Reading a nanobody interface with an anti-sigma factor antagonist

The target is an anti-sigma factor antagonist from Gemmatimonadota, possibly a single domain of the full protein.

Target sequence: MNVETSVSGTTAVATVSGRVDSANAKDFDQALRAIIDQGVSGLVVDCSGLKYMSSAGLRVLLIAIRKTNAAGGGLALCRVPEHIREVLEVSGFVRLTKVFDTPEDAQASFSG

The binder is a nanobody of 112 residues, numbered sequentially along the chain rather than by an antibody scheme.

Starting sequence: EVQLVESGGGLVQAGGSLRLSCVASGITDDDGLLAWYRQPPGNERDWVATIYGDLKAYADSVKGRFTVSRDNAKNTLYLQMNSLEPEDTATYYCWDVFNEIWGQGTLVTVSS

Co-folded model of the target and the binder:
């Protein structure tokens, strides 16, 4: 599992690749927290390289949603693969955040 | 092992209100992803509402009428149902998404 980050002002794009499971969920959590702690309030999580996400990974995303909301911004997902999207929809998770087709649209959602 | 027990169902006239409870027992997670589902007679279970901390989401059919809430001290999930309609008649289930555990259900009947 790898997280590549691009920061612009108070908005960042975190591109997640590989598999997120209970063995590496702590590393995923630390990566997202580090971005938010640098003063990022709008966080885009780009899921295009994501092959698998367990419930441990979902928990990390929920924590990040709450942290970014508290910072006055939020968390958005983009480029969610269909098999990952199905899990998010069944749990109702997709209703707790915004999902976009592109990172550009997700970043634009935090403007204004 | 986590167990979920729903209560508060019953017969109510259209326009009325009910509050359902779902009590969790055993070792529970204070940051659980919890949901309410309902199963109308002869139909599949439909999603109603989801809660994670202060994050909440609702199905369009219940938005503005139903409110989900949680009391962590009591390990209890609530569903406040207002302005009930006959179409709300169903067995209501709570669902712990991360533990993949359903409650046994509580029947709500809304008479016209």
């Amino acid at each position: 599992m790898n997280v590549e980050t691009s920061v612009s002002g108070t908005t960042a794009v975190a591109t997640v690749s590989g598999r997120v499971d209970s063995a590496n969920a702590k590393d995923f959590d630390q990566a997202l927290r580090a971005i938010i702690d640098q003063g990022v309030s709008g966080l885009v999580v780009d899921c295009s390289g994501l092959k698998y996400m367990s419930s441990a990974g979902l928990r990390v995303l929920l924590i990040a949603i709450r942290k970014t909301n508290a910072a006055g911004g939020g968390l958005a997902l983009c480029r969610v693969p269909e098999h990952i999207r199905e899990v998010l929809e069944v749990s109702g998770f997709v209703r707790l955040t915004k999902v976009f087709d592109t990172p550009e649209d997700a970043q634009a959602s935090f403007s204004g | 092992e986590v167990q979920l027990v729903e209560s508060g169902g019953g017969l109510v006239q259209a326009g009325g209100s009910l509050r359902l409870s779902c009590v969790a027992s055993g070792i529970t997670d204070d940051d659980g992803l919890l949901a309410w589902y309902r199963q109308p007679p002869g139909n599949e279970r439909d999603w109603v509402a989801t809660i994670y901390g202060d994050l909440k989401a609702y199905a369009d059919s219940v938005k503005g009428r139903f409110t989900v809430s949680r009391d962590n001290a009591k390990n209890t999930l609530y569903l406040q149902m207002n302005s009930l309609e006959p179409e709300d008649t169903a067995t209501y289930y709570c669902w712990d998404v991360f533990n993949e555990i359903w409650g046994q259900g509580t029947l709500v009947t809304v008479s016209s």

The site is mostly helical. One stretch of the target supplies S55, L58, R59, L62, I63, I65, R66 and N69; another supplies V90, S91, the loop residue G92, F93, R95 and L96. All structures and changes in binding here are computed, not measured.

Replacements always refer to the binder. Each mutant is built on and compared with the incumbent, the best design so far, and its replacements are kept only if it becomes the new incumbent.

Problem. True or false: L33Y+T50K is predicted to strengthen binding.

Solution. False; predicted binding gets far weaker. L33 in CDR1 lies against target L62, and T50 in CDR2 against target L96. The mutant has no reliable pose, so its contacts are unknown. A hydroxyl and a long, charged side chain may be hard to bury beside these leucines, but their effects cannot be separated.

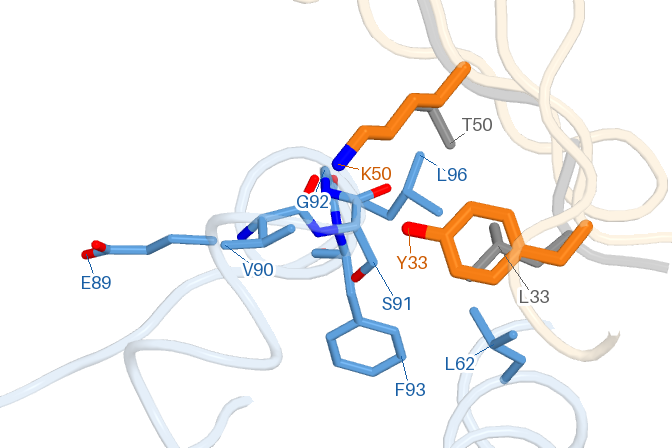
L33Y+T50K laid onto the earlier pose near target L62, S91, F93 and L96, with old side chains gray, new ones orange and target residues blue. These views use one predicted model apiece and draw its polar contacts as dashes; the text goes by what most predictions agree on, which may be fewer bonds.

Problem. Tell me whether G32L affects predicted binding.

Solution. It doesn't appear to. Neither glycine nor leucine at this CDR1 position keeps a steady contact with the target, so the added hydrophobic surface probably has nothing to bury against.

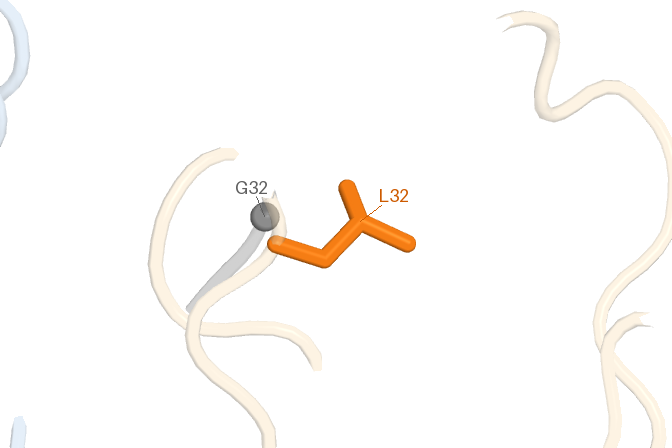
G32L, with no target residue near enough to draw.

Problem. How does G53L+D54E look for binding?

Solution. Promising: predicted binding improves, and this becomes the incumbent. In CDR2, G53 only grazes target R66, whereas leucine rests against it. Glutamate retains the salt bridge that D54 makes to R66 and adds packing. Arginine has a hydrocarbon stem as well as a charged tip, and the pair plausibly makes use of both, though neither replacement can be credited alone.

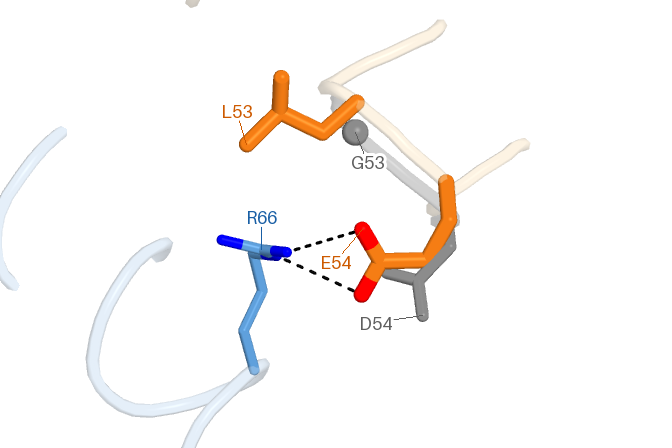
G53L+D54E beside target R66.

Problem. Classify D29L+F98L as affinity-enhancing, affinity-reducing or neutral in the model.

Solution. Affinity-reducing, as predicted. D29 in CDR1 forms a salt bridge with target R59, while leucine makes no lasting contact. In CDR3, L98 still meets target L58, R59 and L62 but loses the phenylalanine's contact with S55. Binder W95 gains packing on target V90 and S91, yet binder D31 loses a backbone hydrogen bond to R59, and binder Y52 and E54 stop packing on R66. Looser contact with both arginines may explain the decline.

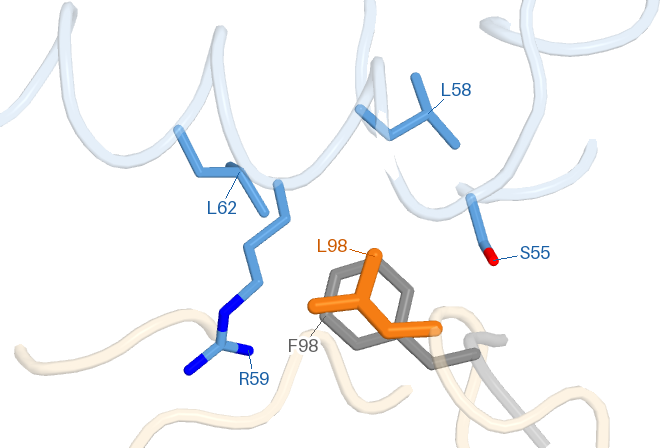
F98L with target S55, L58, R59 and L62.

Problem. True or false: Y52W is predicted to strengthen binding.

Solution. False; predicted binding gets weaker. Tryptophan keeps this CDR2 tyrosine's contacts with target L62 and R66 and adds I63. However, binder L55 comes away from target I65 and R66, and binder D31 loses its backbone hydrogen bond to R59. The larger ring seems to gain its contact at its neighbors' expense.

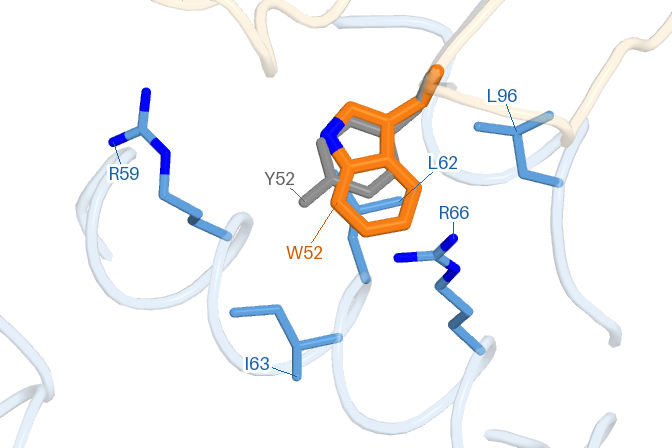
Y52W among target R59, L62, I63, R66 and L96.

Problem. Tell me whether D31Q+F98P affects predicted binding.

Solution. It seems to: binding weakens sharply in the model, and no dependable pose emerges. Glutamine cannot reproduce the salt bridge from D31 in CDR1 to target R59. Proline removes the ring covering target S55, L58, R59 and L62, and constrains the CDR3 backbone. Either change could be responsible.

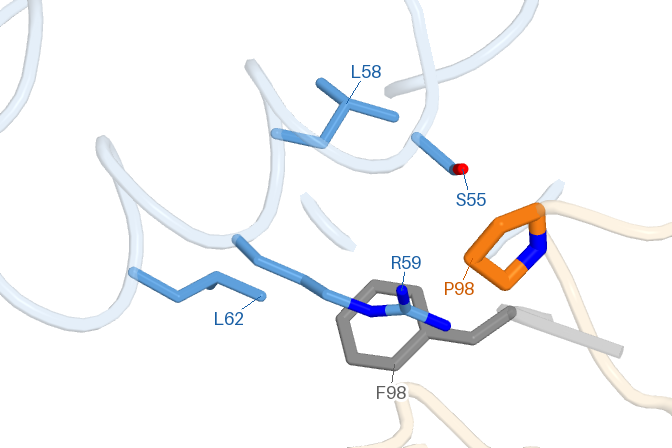
F98P with target S55, L58, R59 and L62.

Problem. How does E54G look for binding?

Solution. Very poor; predicted binding deteriorates greatly, leaving the pose uncertain. Glycine removes the side chain that both lies along target R66 and pairs with its charge, and it may also loosen CDR2. As a single replacement, this is good evidence that position 54 matters.

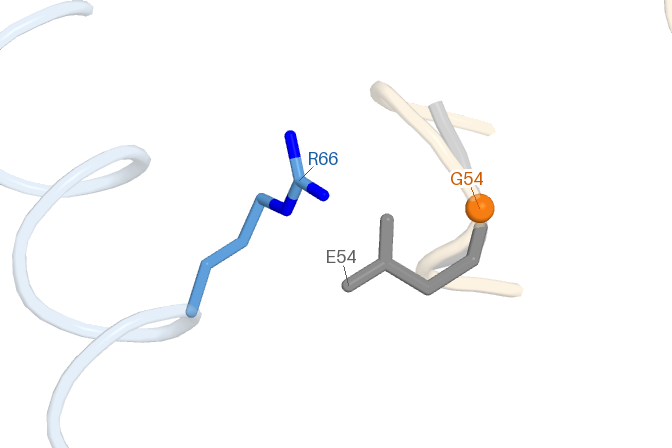
E54G beside target R66.

Problem. Classify D31W+L55F by its predicted effect on affinity.

Solution. Strongly affinity-reducing, with no trustworthy pose in the prediction. Tryptophan removes an acidic partner of target R59. Phenylalanine puts a rigid ring where L55 in CDR2 fits against target I65 and R66. Lost charge pairing, crowding or both could be at work.

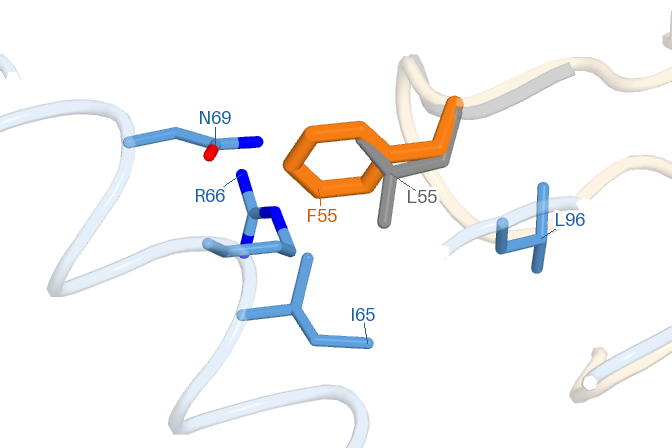
L55F laid onto the earlier pose near target I65, R66, N69 and L96.

Problem. True or false: L33F is predicted to strengthen binding.

Solution. True, predicted binding improves, and L33F joins the incumbent. Leucine touches target L58 and L62. Phenylalanine gives up L58 but keeps L62 and reaches S91, F93 and L96, bridging the two stretches of the site. That largely hydrophobic contact apparently outweighs binder F98 losing touch with target S55. Since a ring fits here, the trouble with L33Y+T50K more likely lies in the hydroxyl or the lysine.

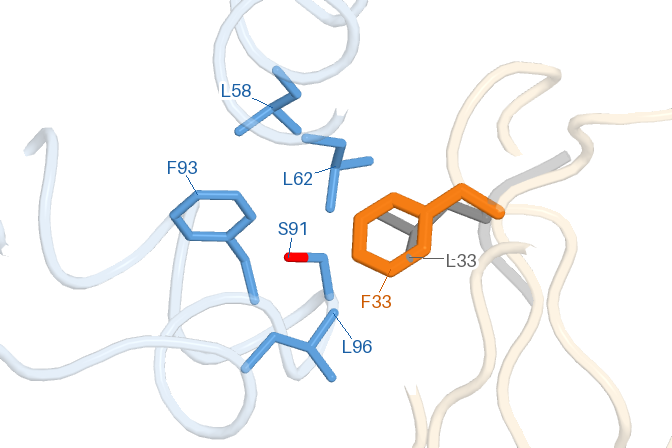
L33F among target L58, L62, S91, F93 and L96.

Problem. Tell me whether T50I+A57Y affects predicted binding.

Solution. It seems to: modelled binding weakens greatly. Isoleucine extends position 50 from target L96 to G92 and R95, while tyrosine at 57, also in CDR2, packs on R95 as alanine does. Meanwhile binder F33 loses target S91 and binder L55 loses target L96. The extra bulk may wedge the surfaces apart, though the contacts alone hardly explain so large a drop.

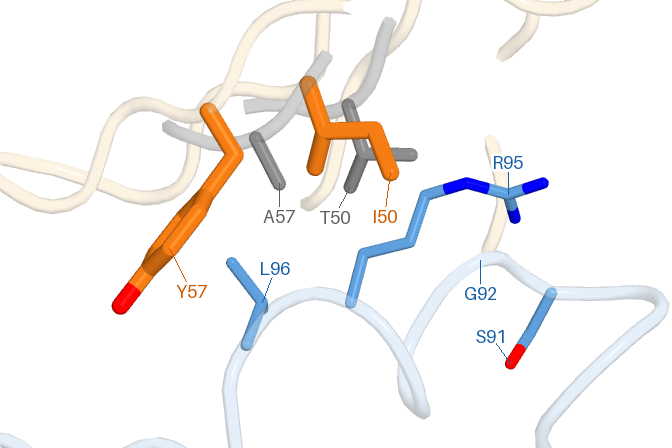
T50I+A57Y near target S91, G92, R95 and L96.

Problem. How does G32A+A57G look for binding?

Solution. Promising: predicted binding improves, and both replacements pass into the incumbent. Position 32 still makes no steady contact. Position 57 goes from packing on target R95 to merely brushing R95 and L96. In exchange, binder Y58 gains a backbone hydrogen bond to R95, and framework D60 gains a salt bridge with it. Removing the methyl may let this segment settle against the arginine, although a contribution from G32A cannot be excluded.

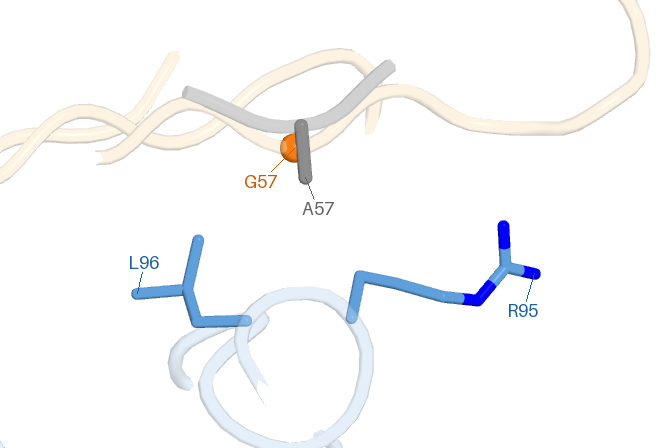
A57G beside target R95 and L96.

Problem. Classify T50I+Y58D by its predicted effect on affinity.

Solution. Affinity-reducing in the model. In this incumbent, T50 hydrogen-bonds to the backbone of target S91. Isoleucine keeps the packing on G92 and L96 but has no hydroxyl for that bond. Aspartate at 58 in CDR2 preserves the backbone hydrogen bond to target R95. Binder F33, L55 and W95 lose target S91, L96 and V90, respectively. The first two losses also occur with T50I+A57Y, which casts suspicion on isoleucine without isolating it.

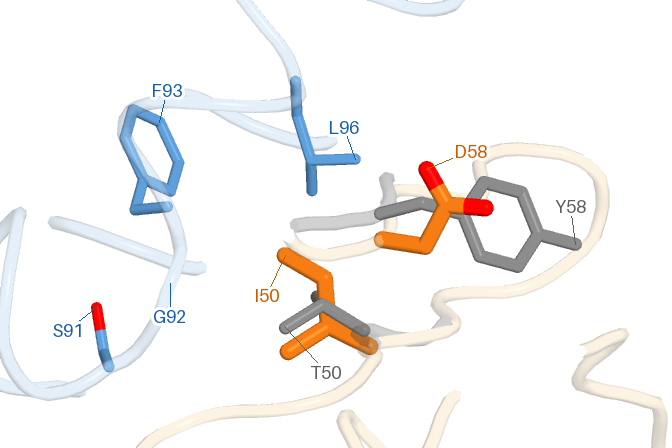
T50I+Y58D near target S91, G92, F93 and L96.

Problem. True or false: E100N is predicted to strengthen binding.

Solution. True, predicted binding improves, making this the incumbent. Neither residue at this CDR3 position touches the target consistently, so contacts do not explain the gain. An indirect effect on loop shape or overall charge is possible.

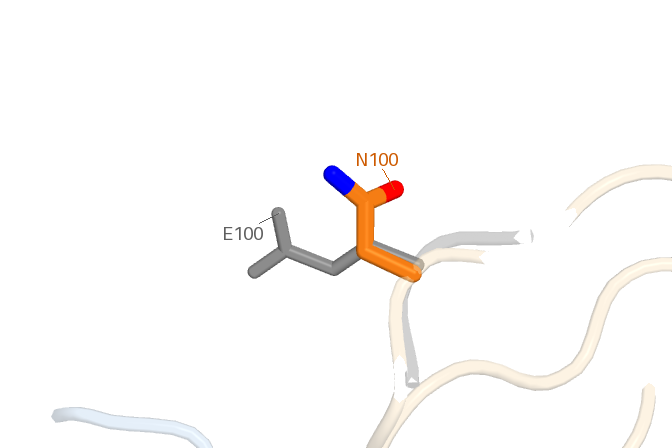
E100N, with no target residue near enough to draw.

Problem. Tell me whether K56G+F98Y affects predicted binding.

Solution. It seems to: computed binding weakens. Position 56 in CDR2 only skims target L96 before and after. Tyrosine at 98 keeps the packing on target R59 and L62 and adds a backbone hydrogen bond to S55, while binder Y52 gains one to the backbone of L62. But Y52 and E54 stop packing on target R66, and the E54 salt bridge breaks. The new hydrogen bonds apparently cannot repay that loss, whichever replacement causes it.

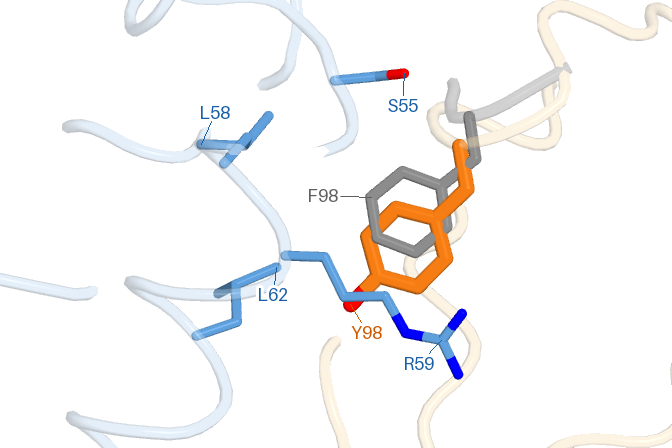
F98Y with target S55, L58, R59 and L62.

Problem. How does K56Y look for binding?

Solution. Unremarkable, with predicted binding about unchanged. Tyrosine, like lysine, hardly reaches target L96, and binder F98 regains contact with target S55 to no clear benefit. This side chain probably sits at the margin of the interface.

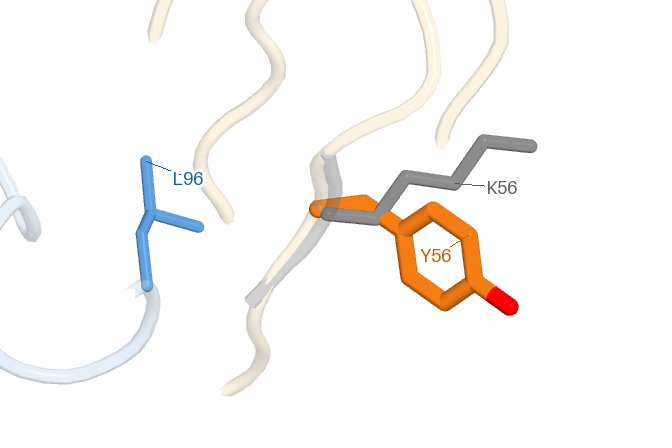
K56Y near target L96.

Problem. Classify F98L alone by its predicted effect on affinity.

Solution. Affinity-reducing in the prediction. Leucine keeps target R59 and L62 and adds L58, but the surrounding contacts shift. Binder D29 and D31 both lose their salt bridges to R59, with D31 turning to R66. Binder F33 gains target L58, and Y52 trades packing on R66 for a hydrogen bond to the L62 backbone. The phenyl ring may help hold R59 where the two aspartates can reach it.

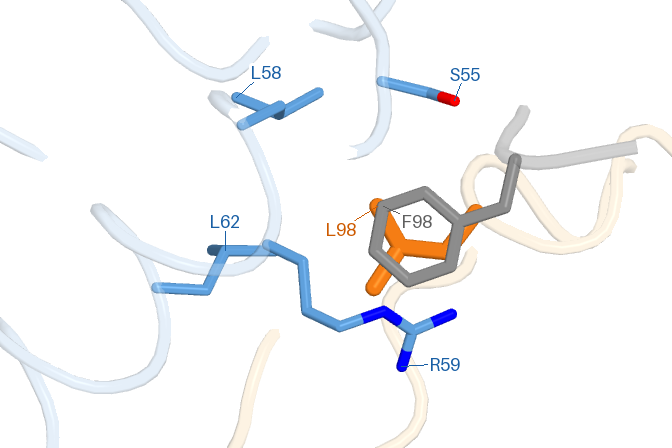
F98L with target S55, L58, R59 and L62.

Problem. True or false: D31W+L55G is predicted to strengthen binding.

Solution. False; predicted binding gets much weaker, and the model finds no convincing pose. Tryptophan again removes a charge partner of target R59, while glycine strips away the leucine that now touches target I65, R66 and L96. Both losses are plausible causes.

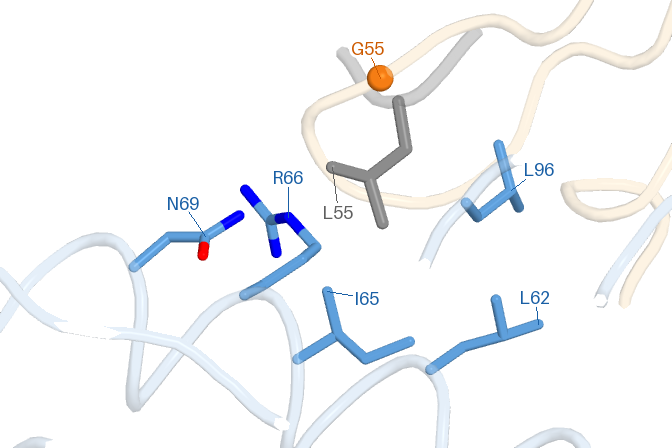
L55G laid onto the earlier pose near target L62, I65, R66, N69 and L96.

Problem. Tell me whether L55F+F98Q affects predicted binding.

Solution. It seems to: modelled binding weakens severely, with no settled pose. Phenylalanine may crowd the leucine's place against target I65, R66 and L96, while polar glutamine is a poor substitute for a ring lying on target R59 and L62. The damage cannot be assigned to either alone.

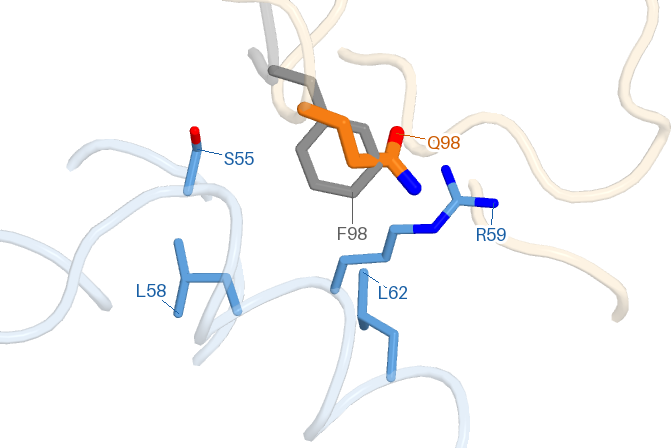
F98Q with target S55, L58, R59 and L62.

The best design overall carries G32A+L33F+G53L+D54E+A57G+E100N. It has a confidently modelled interface and is predicted to bind far better than the start.

Final sequence: EVQLVESGGGLVQAGGSLRLSCVASGITDDDAFLAWYRQPPGNERDWVATIYLELKGYADSVKGRFTVSRDNAKNTLYLQMNSLEPEDTATYYCWDVFNNIWGQGTLVTVSS

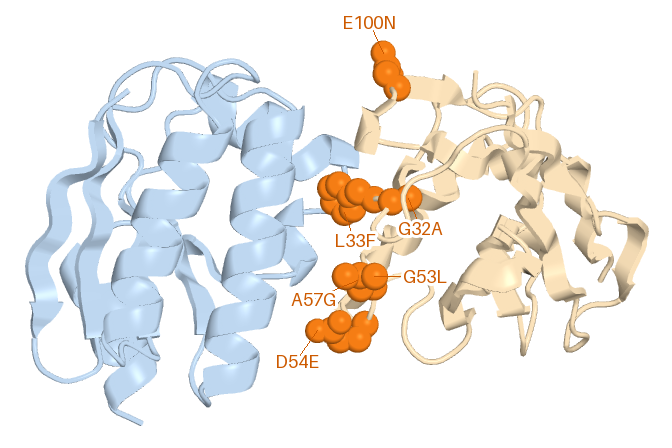
The final complex, with the target pale blue, the binder pale orange and side chains that differ from the start as orange spheres.

The predictions favor a hydrophobic center bordered by partners for three target arginines. Binder D29 and D31 pair with R59, E54 with R66, and D60 with R95. At the center, phenylalanine at 33 spans target L62, S91, F93 and L96, and phenylalanine at 98 covers R59 and L62. Binder Y52, L53 and L55 pack around target R66, with L55 also reaching I65 and L96.

Near target V90 to R95, the predictions favor small residues and backbone hydrogen bonds: threonine at 50 bonding to S91, and glycine at 57 beside the bond from binder Y58 to R95. Binder Y37 bonds to the V90 backbone, and W47, W95 and V97 add packing, though these positions go untested. Positions 32 and 56 appear tolerant, and asparagine is preferred to glutamate at 100 for unclear reasons.

The predictions argue most directly against glycine at 54, tryptophan at 52 and leucine at 98. On evidence from paired replacements only, they also discourage removing the acids at 29 and 31, enlarging 50 or 57, and putting phenylalanine or glycine at 55. An added contact tends not to pay when it disturbs the hold on R59 or R66.